Student: The target is the cell filamentation protein Fic from Corynebacterium, and the binder is an antibody Fv.

Target sequence: MTPEQLLLVAREFCAQHKVTVTNFGALVAAASLSTAKMEGIAIHGNRVQAARAMRDLLVAYPALNAHNDAFATVCARVYMEIEDRLSLR

Starting design: VH: QVQLQQSGDDLVKPGASVKLSCKASGYTSILDNMDWIKQRPGQGLEWIGRILLLFGWTYYNEIFKGKATLTVDISSSTAYIQLSSLSSEDSAVYFCARRDIELWALDYWGQGTSVTVSS VL: DIQMTQSPASLSASVGETVTITCRTSGDISNRLAWYQQKQGKSPQLLVYNANSLADGVPSRFSGSGSVTQYTLKISSLQPEDFGNYYCQHNLFTPPTFGGGTKVEIK

Predicted complex (target, then binder):
Amino acid sequence: MTPEQLLLVAREFCAQHKVTVTNFGALVAAASLSTAKMEGIAIHGNRVQAARAMRDLLVAYPALNAHNDAFATVCARVYMEIEDRLSLR
Amino acid sequence: QVQLQQSGDDLVKPGASVKLSCKASGYTSILDNMDWIKQRPGQGLEWIGRILLLFGWTYYNEIFKGKATLTVDISSSTAYIQLSSLSSEDSAVYFCARRDIELWALDYWGQGTSVTVSS
Amino acid sequence: DIQMTQSPASLSASVGETVTITCRTSGDISNRLAWYQQKQGKSPQLLVYNANSLADGVPSRFSGSGSVTQYTLKISSLQPEDFGNYYCQHNLFTPPTFGGGTKVEIK
């Protein structure tokens, strides 16, 4: 998931839940975590583990002024949808 | 309250195409998805495909590739399914259903559109 | 593709009985399982999501349980309005397949 894709998710979530982004660095960190690799090997063993890691990061390092647990869940699920599409190709 | 209003039932000839609509009203989010489901008379539910409203991306059950095309018009909150090269096997009720991203389930269903392909 | 096997295909029970419907999957779906009720001539309605969470407005006599590859819908104290068809669906992989359905009839 790219930082631009995650920002689109955040914008729509914030509009729906009437909240604001207070920590843009958390969004960049979460997006970077979702694609992280070491020595050409993905840090996460599969897309479910990567989604869980992204969720846990956003819970621990909040991006929004409120509703961060729900936001973290939505981000992880959008990540799963994106990765499901890529797996089918 | 979310409502999904589907287009009226259709009687079509073999070889034709049909385009069905599903208009969402009430509270909806473009973070959610729209799924399409087929049900032949007296039979179970068959997943056709999904459109991700935020990105406009489509996912198809392999058996419906080439048969079904999913589109959406965000400005009118309307999702569409086009069925091509119709045959008797395509005679069924077609449902649209919202997949809530926070529930990860189909929480609102349209009333269904019956398509009958006559010989 | 994940195969979804529902059992039984049909059952009959008296009002007040407890019935159990089982959905077995061909692979681990990590509790990404939903249950739907469809009454004759109507659209399906969500009962349970994430294997064990009740949808809003669903009576507490419905409950979901299970994990990994075996999931259960339980209807305690069956009521006349509970007859119809019940379907499981996974939502972890594409395609998110449905089970074959279970018809519940009230005696």

Where does the antibody sit?

Tutor: Against target helices that mix hydrophobic and charged side chains. All structures and binding effects here are computed predictions, with no experimental measurement behind them. Binder residues are marked heavy or light, and numbered sequentially along each chain.

Student: How does the first substitution, heavy W104H, look for binding?

Tutor: Poor; predicted binding deteriorates sharply. Heavy W104, in CDR-H3, lies against target R77 and M80, and with histidine no reliable pose emerges. The smaller, more polar ring probably covers them too poorly.

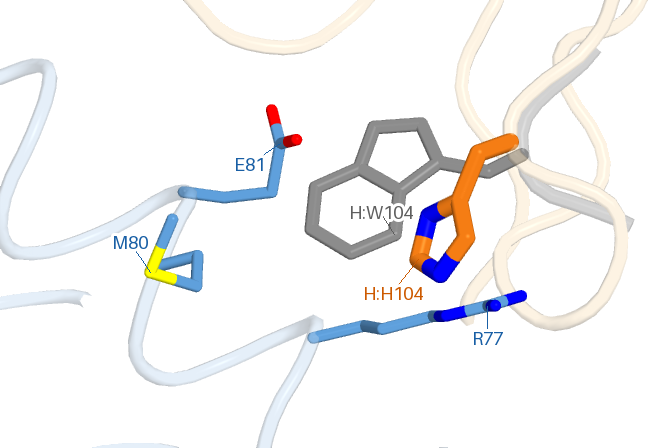
Heavy W104H overlaid on the earlier pose, with the old side chain gray, the new one orange and target R77, M80 and E81 blue. Each close-up shows one of several predicted models, with close polar atoms joined by dashes; the description keeps to bonds found in a majority of the models.

Student: I'm curious whether light F93N holds the target more firmly than the starting design does.

Tutor: Yes, more firmly in the prediction, so it is carried forward. This CDR-L3 phenylalanine only grazes target R47 and D84, and asparagine grazes just D84. A small polar residue may suit those charged surroundings better. Backbone hydrogen bonds also appear from light T94 to target D84 and heavy T58 to target R85, while heavy Y59 loses its packing against target D84.

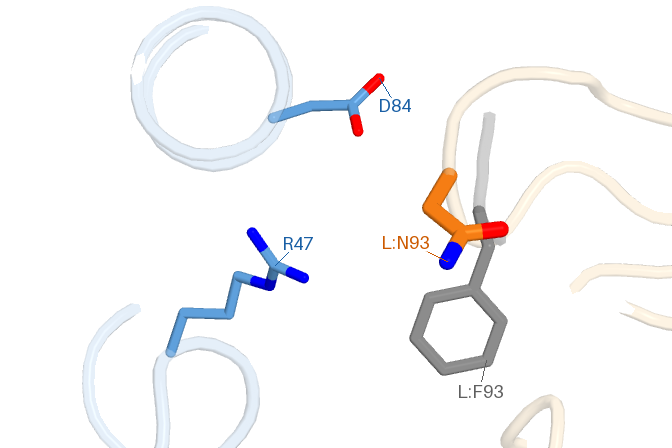
Light F93N with target R47 and D84.

Student: True or false: relative to the best design so far, light L92R/T94A would favor binding.

Tutor: False; it is predicted to disfavor binding strongly, leaving no dependable pose. Light L92 merely brushes target V48 and M80, but light T94 hydrogen-bonds to target D84 through both backbone and side chain. Alanine lacks the hydroxyl, though either substitution could be responsible.

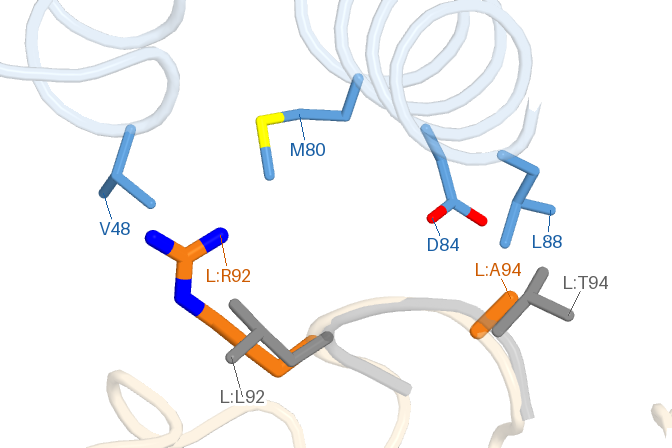
Light L92R/T94A overlaid on the earlier pose, with target V48, M80, D84 and L88.

Student: How does heavy W104Y look?

Tutor: Poor; computed binding deteriorates. Tryptophan rests against target R77, M80 and E81 in the best design so far. Tyrosine keeps the R77 contact and hydrogen-bonds to E81 but leaves M80, and the new bond may not repay that lost hydrophobic contact.

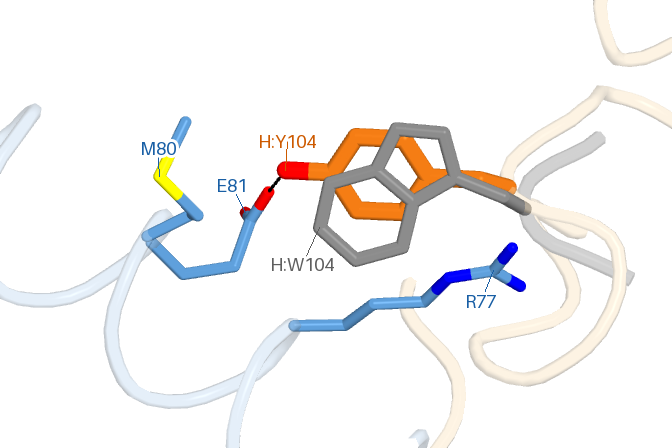
Heavy W104Y with target R77, M80 and E81.

Student: Does heavy L52F/light L92R leave the target bound more firmly?

Tutor: No, far less firmly, as modelled. Heavy L52, in CDR-H2, just reaches target E81, and light L92 is similarly peripheral, yet the variant cannot be placed with confidence. Larger side chains may not fit, but those faint contacts don't settle it.

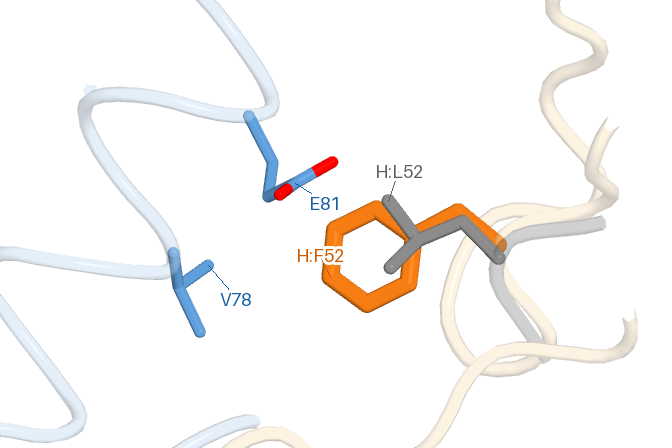
Heavy L52F with target V78 and E81.

Student: True or false: heavy L31T would favor binding.

Tutor: False; expected binding falls steeply. Heavy L31, in CDR-H1, nestles against target V9, E12 and F13, and threonine yields no trustworthy pose. It is probably too short and polar for this largely hydrophobic patch.

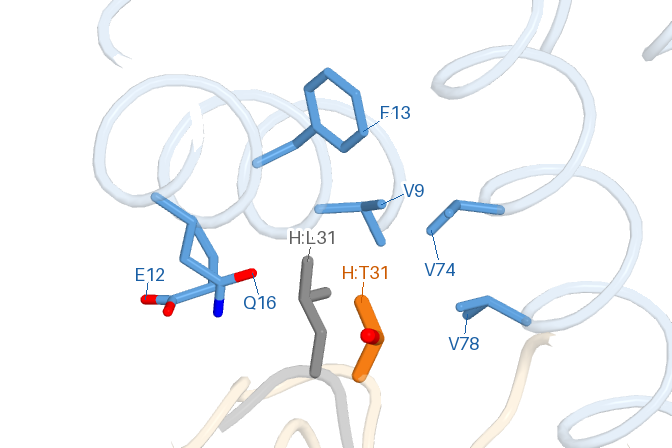
Heavy L31T with target V9, E12 and F13.

Student: What is the outlook for heavy I101K/E102I?

Tutor: Poor; predicted binding is far weaker. In CDR-H3, heavy I101 packs against target V74 and R77. Lysine keeps V74 and hydrogen-bonds to target Q16, but loses both the packing and a backbone hydrogen bond with R77. Heavy E102I drops a hydrogen bond to target H17 and contact with V74, and heavy R50 loses its salt bridge to target E81. A more positive loop plausibly sits badly beside target R77.

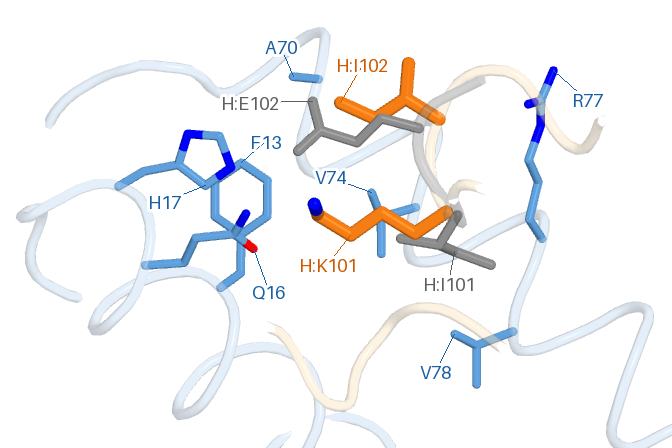
Heavy I101K/E102I with target Q16, H17, V74 and R77.

Student: Would heavy I30Y/light L92N give a firmer hold?

Tutor: No, a much weaker one is predicted, with no convincing pose. Heavy I30 lies against target E12, where tyrosine may be too bulky, while light L92N puts a polar group near target V48 and M80. This round cannot separate the two.

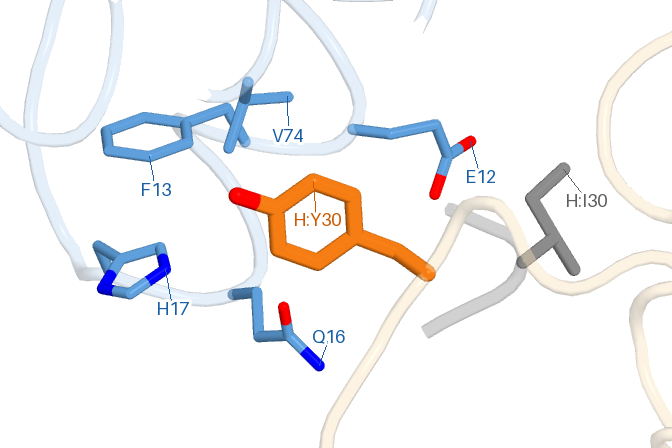
Heavy I30Y with target E12, F13 and Q16.

Student: True or false: light T94M would favor binding.

Tutor: False; it strongly disfavors computed binding. Methionine retains threonine's packing against target L88 but loses both hydrogen bonds to target D84, and heavy T58 loses its bond to target R85. New contacts from heavy Y59 apparently cannot replace that polar anchoring.

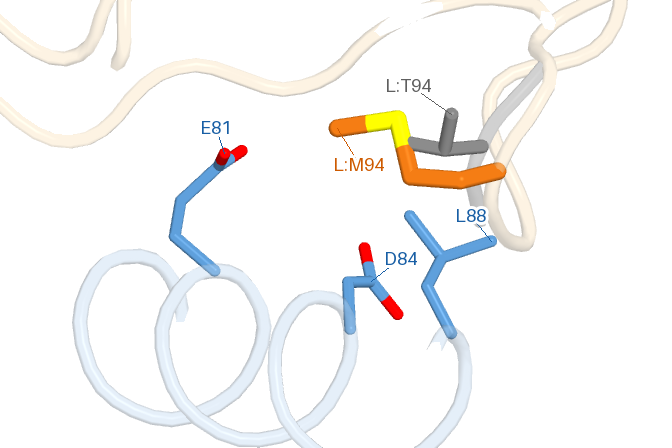
Light T94M with target D84 and L88.

Student: How does heavy I101V/W104F look?

Tutor: Poor; modelled binding deteriorates greatly, and the pose becomes uncertain. Both substitutions stay hydrophobic but shrink side chains that together cover target V74, R77, M80 and E81. That suggests size matters here, without showing which change costs more.

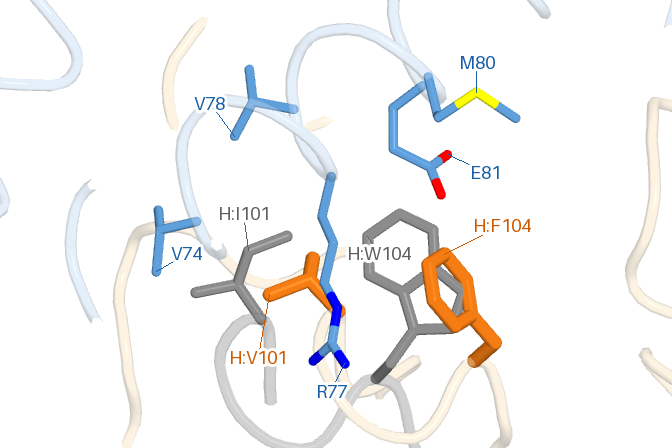
Heavy I101V/W104F with target V74, R77, M80 and E81.

Student: I wonder whether heavy Y59K binds the target more firmly.

Tutor: No, about as firmly by prediction, so it is not kept. In CDR-H2, lysine preserves tyrosine's contact with target R85 and its hydrogen bond to the target E81 backbone, adding a salt bridge to E81. The cost of desolvating those charges, or the lost bond from heavy T58 to target R85, may cancel the gain.

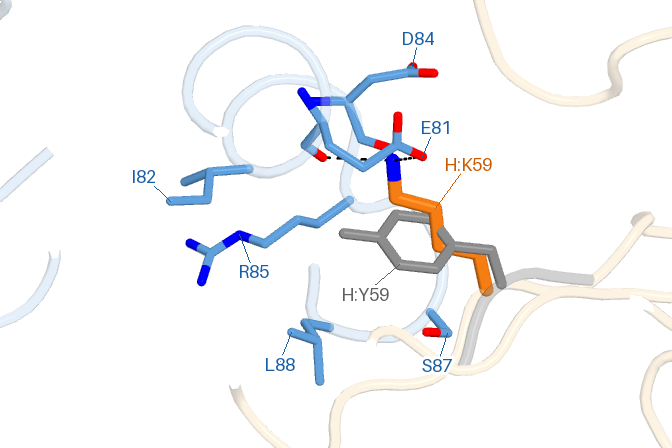
Heavy Y59K with target E81 and R85.

Student: True or false: heavy L103W/light T94N would favor binding.

Tutor: False; predicted binding is much worse. Heavy position 103 only skims target R77 with either residue. Light N94 still hydrogen-bonds to target D84 and meets L88, but its backbone bond to D84 disappears, as does that from heavy T58 to target R85. Precise geometry may matter as much as polarity, though the tryptophan could also contribute.

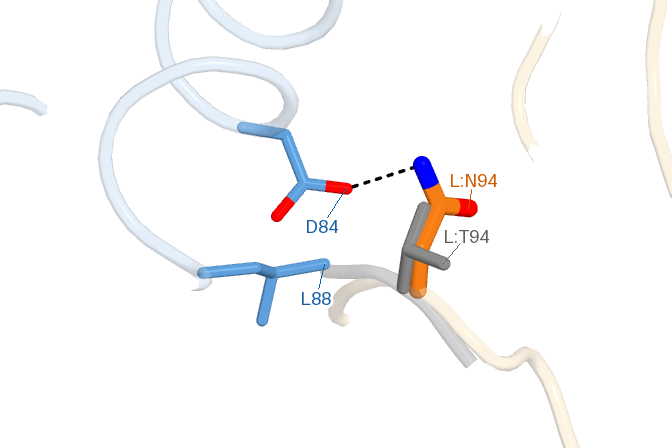
Light T94N with target D84 and L88.

Student: How does heavy L31M/light L92Q fare?

Tutor: Poorly; computed binding drops a long way. Heavy M31 keeps target E12 and F13 but loses V9, and light Q92 makes no lasting contact where leucine brushed target V48 and M80. Either loss of hydrophobic contact could matter.

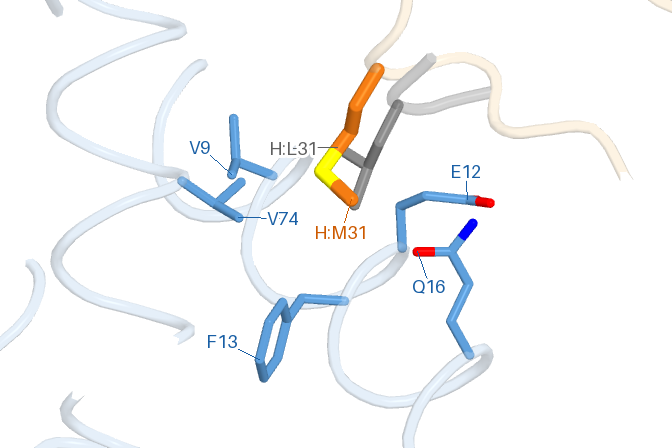
Heavy L31M with target V9, E12 and F13.

Student: Is the target held more firmly with heavy T58E/light N50D?

Tutor: Yes, more firmly as predicted, and both join light F93N in the best design so far. In CDR-L2, light N50D turns a hydrogen bond with target R77 into a salt bridge. Heavy E58 keeps the backbone bond to target R85. Acids near these arginines plausibly outweigh the contacts lost from heavy S29 to target Q16 and heavy L54 to target V9, but neither substitution is tested alone.

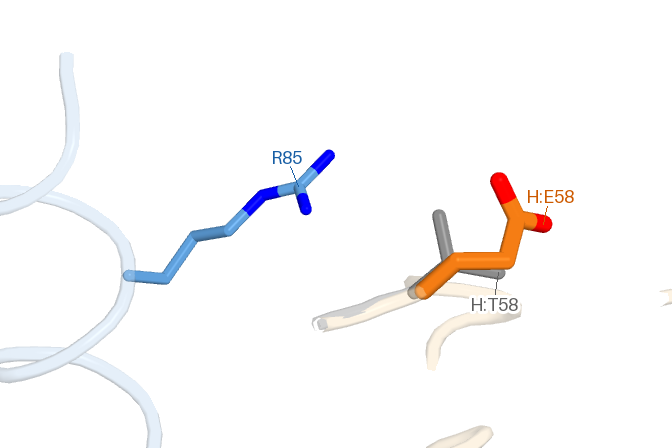
Heavy T58E with target R85.

Student: True or false: heavy Y27F/light T94S would favor binding over that design.

Tutor: False; it is expected to disfavor binding. Heavy Y27, in CDR-H1, leans on target Q16 and hydrogen-bonds to its backbone, whereas phenylalanine makes no stable contact. Light S94 keeps the backbone bond to target D84, but loses the side-chain bond and the packing against target L88. Threonine's methyl may both pack and orient its hydroxyl.

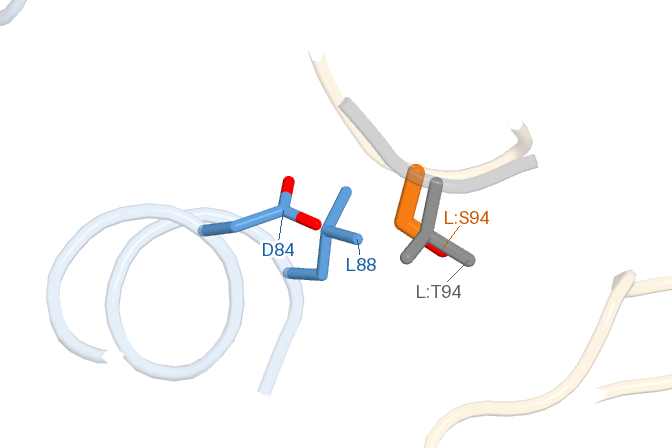
Light T94S with target D84 and L88.

Student: How does heavy I30N/F55P look for binding?

Tutor: Poor; predicted binding deteriorates severely, with no reliable pose. Heavy I30 contacts target E12, and heavy F55, in CDR-H2, spans target Q5, L8, V78 and I82. Proline probably cannot fill that space and may bend the loop, while asparagine removes further hydrophobic surface.

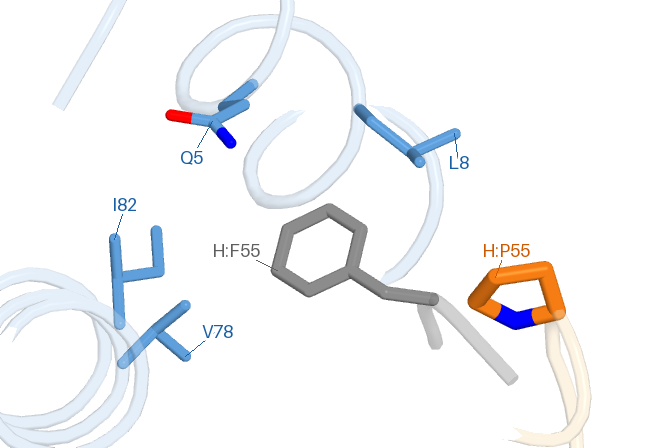
Heavy F55P overlaid on the earlier pose, with target Q5, L8, V78 and I82.

Student: Does heavy Y27K/light N93E tighten the hold?

Tutor: No, the modelled hold is about the same, and neither is kept. Light E93 forms a salt bridge with target R47, where asparagine only grazed target D84, and heavy L54 regains target V9. Heavy K27, however, gives up target Q16, so gains and losses may balance.

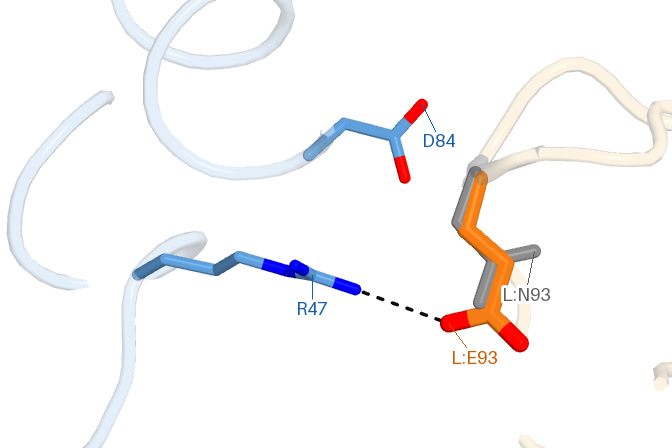
Light N93E with target R47 and D84.

Student: True or false: heavy W104Y/light R32Y would favor binding.

Tutor: True, according to the prediction, and both are kept. Heavy Y104 again leaves target M80, while packing against and hydrogen-bonding to both R77 and E81. In CDR-L1, light Y32 settles onto target V48 and M80, which arginine hardly reached. Heavy E102 gains packing against target A70 and T73, although heavy I101 and E102 each lose a hydrogen bond. Since heavy W104Y alone did worse in an earlier design, light Y32 plausibly compensates by covering target M80, but heavy T58E/light N50D is now present too.

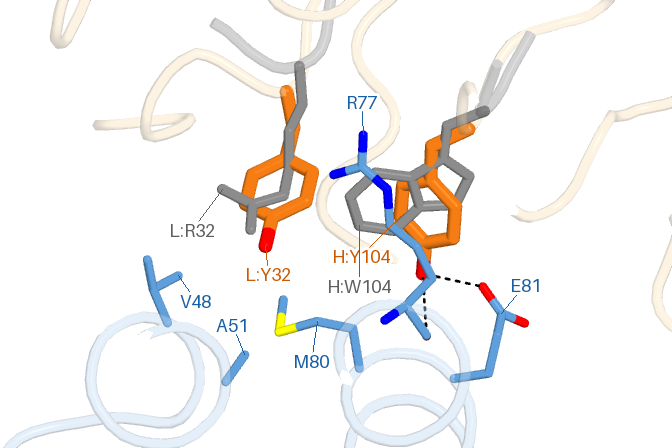
Heavy W104Y/light R32Y with target V48, R77, M80 and E81.

Student: Which design is best overall?

Tutor: The one carrying heavy T58E/W104Y and light R32Y/N50D/F93N. It is predicted to bind far better than the start, with a confidently modelled interface.

Final design: VH: QVQLQQSGDDLVKPGASVKLSCKASGYTSILDNMDWIKQRPGQGLEWIGRILLLFGWEYYNEIFKGKATLTVDISSSTAYIQLSSLSSEDSAVYFCARRDIELYALDYWGQGTSVTVSS VL: DIQMTQSPASLSASVGETVTITCRTSGDISNYLAWYQQKQGKSPQLLVYDANSLADGVPSRFSGSGSVTQYTLKISSLQPEDFGNYYCQHNLNTPPTFGGGTKVEIK

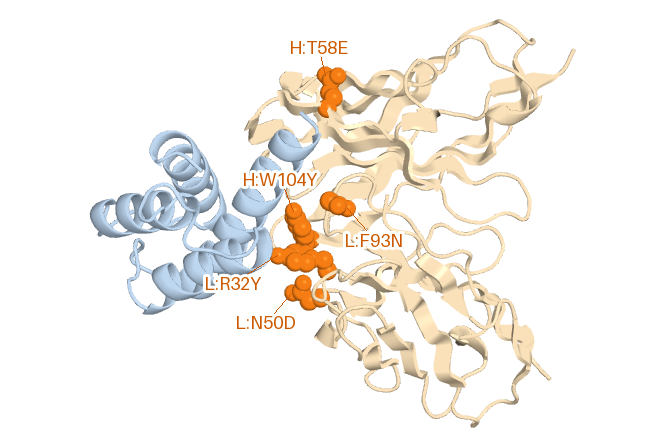
The final complex, with the target pale blue, the binder pale orange and side chains that differ from the start as orange spheres.

Student: What does this target want from a binder?

Tutor: The predictions favor well-fitted hydrophobic side chains: leucine at heavy 31 on target V9 and F13 and, judging from paired substitutions, phenylalanine at heavy 55 on target L8, V78 and I82 and isoleucine at heavy 101 on target V74. They also favor aromatic cover for target M80, from tryptophan at heavy 104 or from tyrosine at light 32 partnered with heavy Y104.

Among polar contacts, they favor threonine at light 94 for target D84, a polar residue at light 93, and the pair of acids at light 50 and heavy 58, near target R77 and R85. Heavy R99, never varied, supplies a salt bridge to target E81.

They argue against shrinking the hydrophobic anchors without replacing their contacts, making CDR-H3 more positive beside target R77, or replacing light T94. Changes to light L92 also fare badly, though always alongside another substitution. An added salt bridge, as with heavy Y59K, need not improve predicted binding when another contact is lost.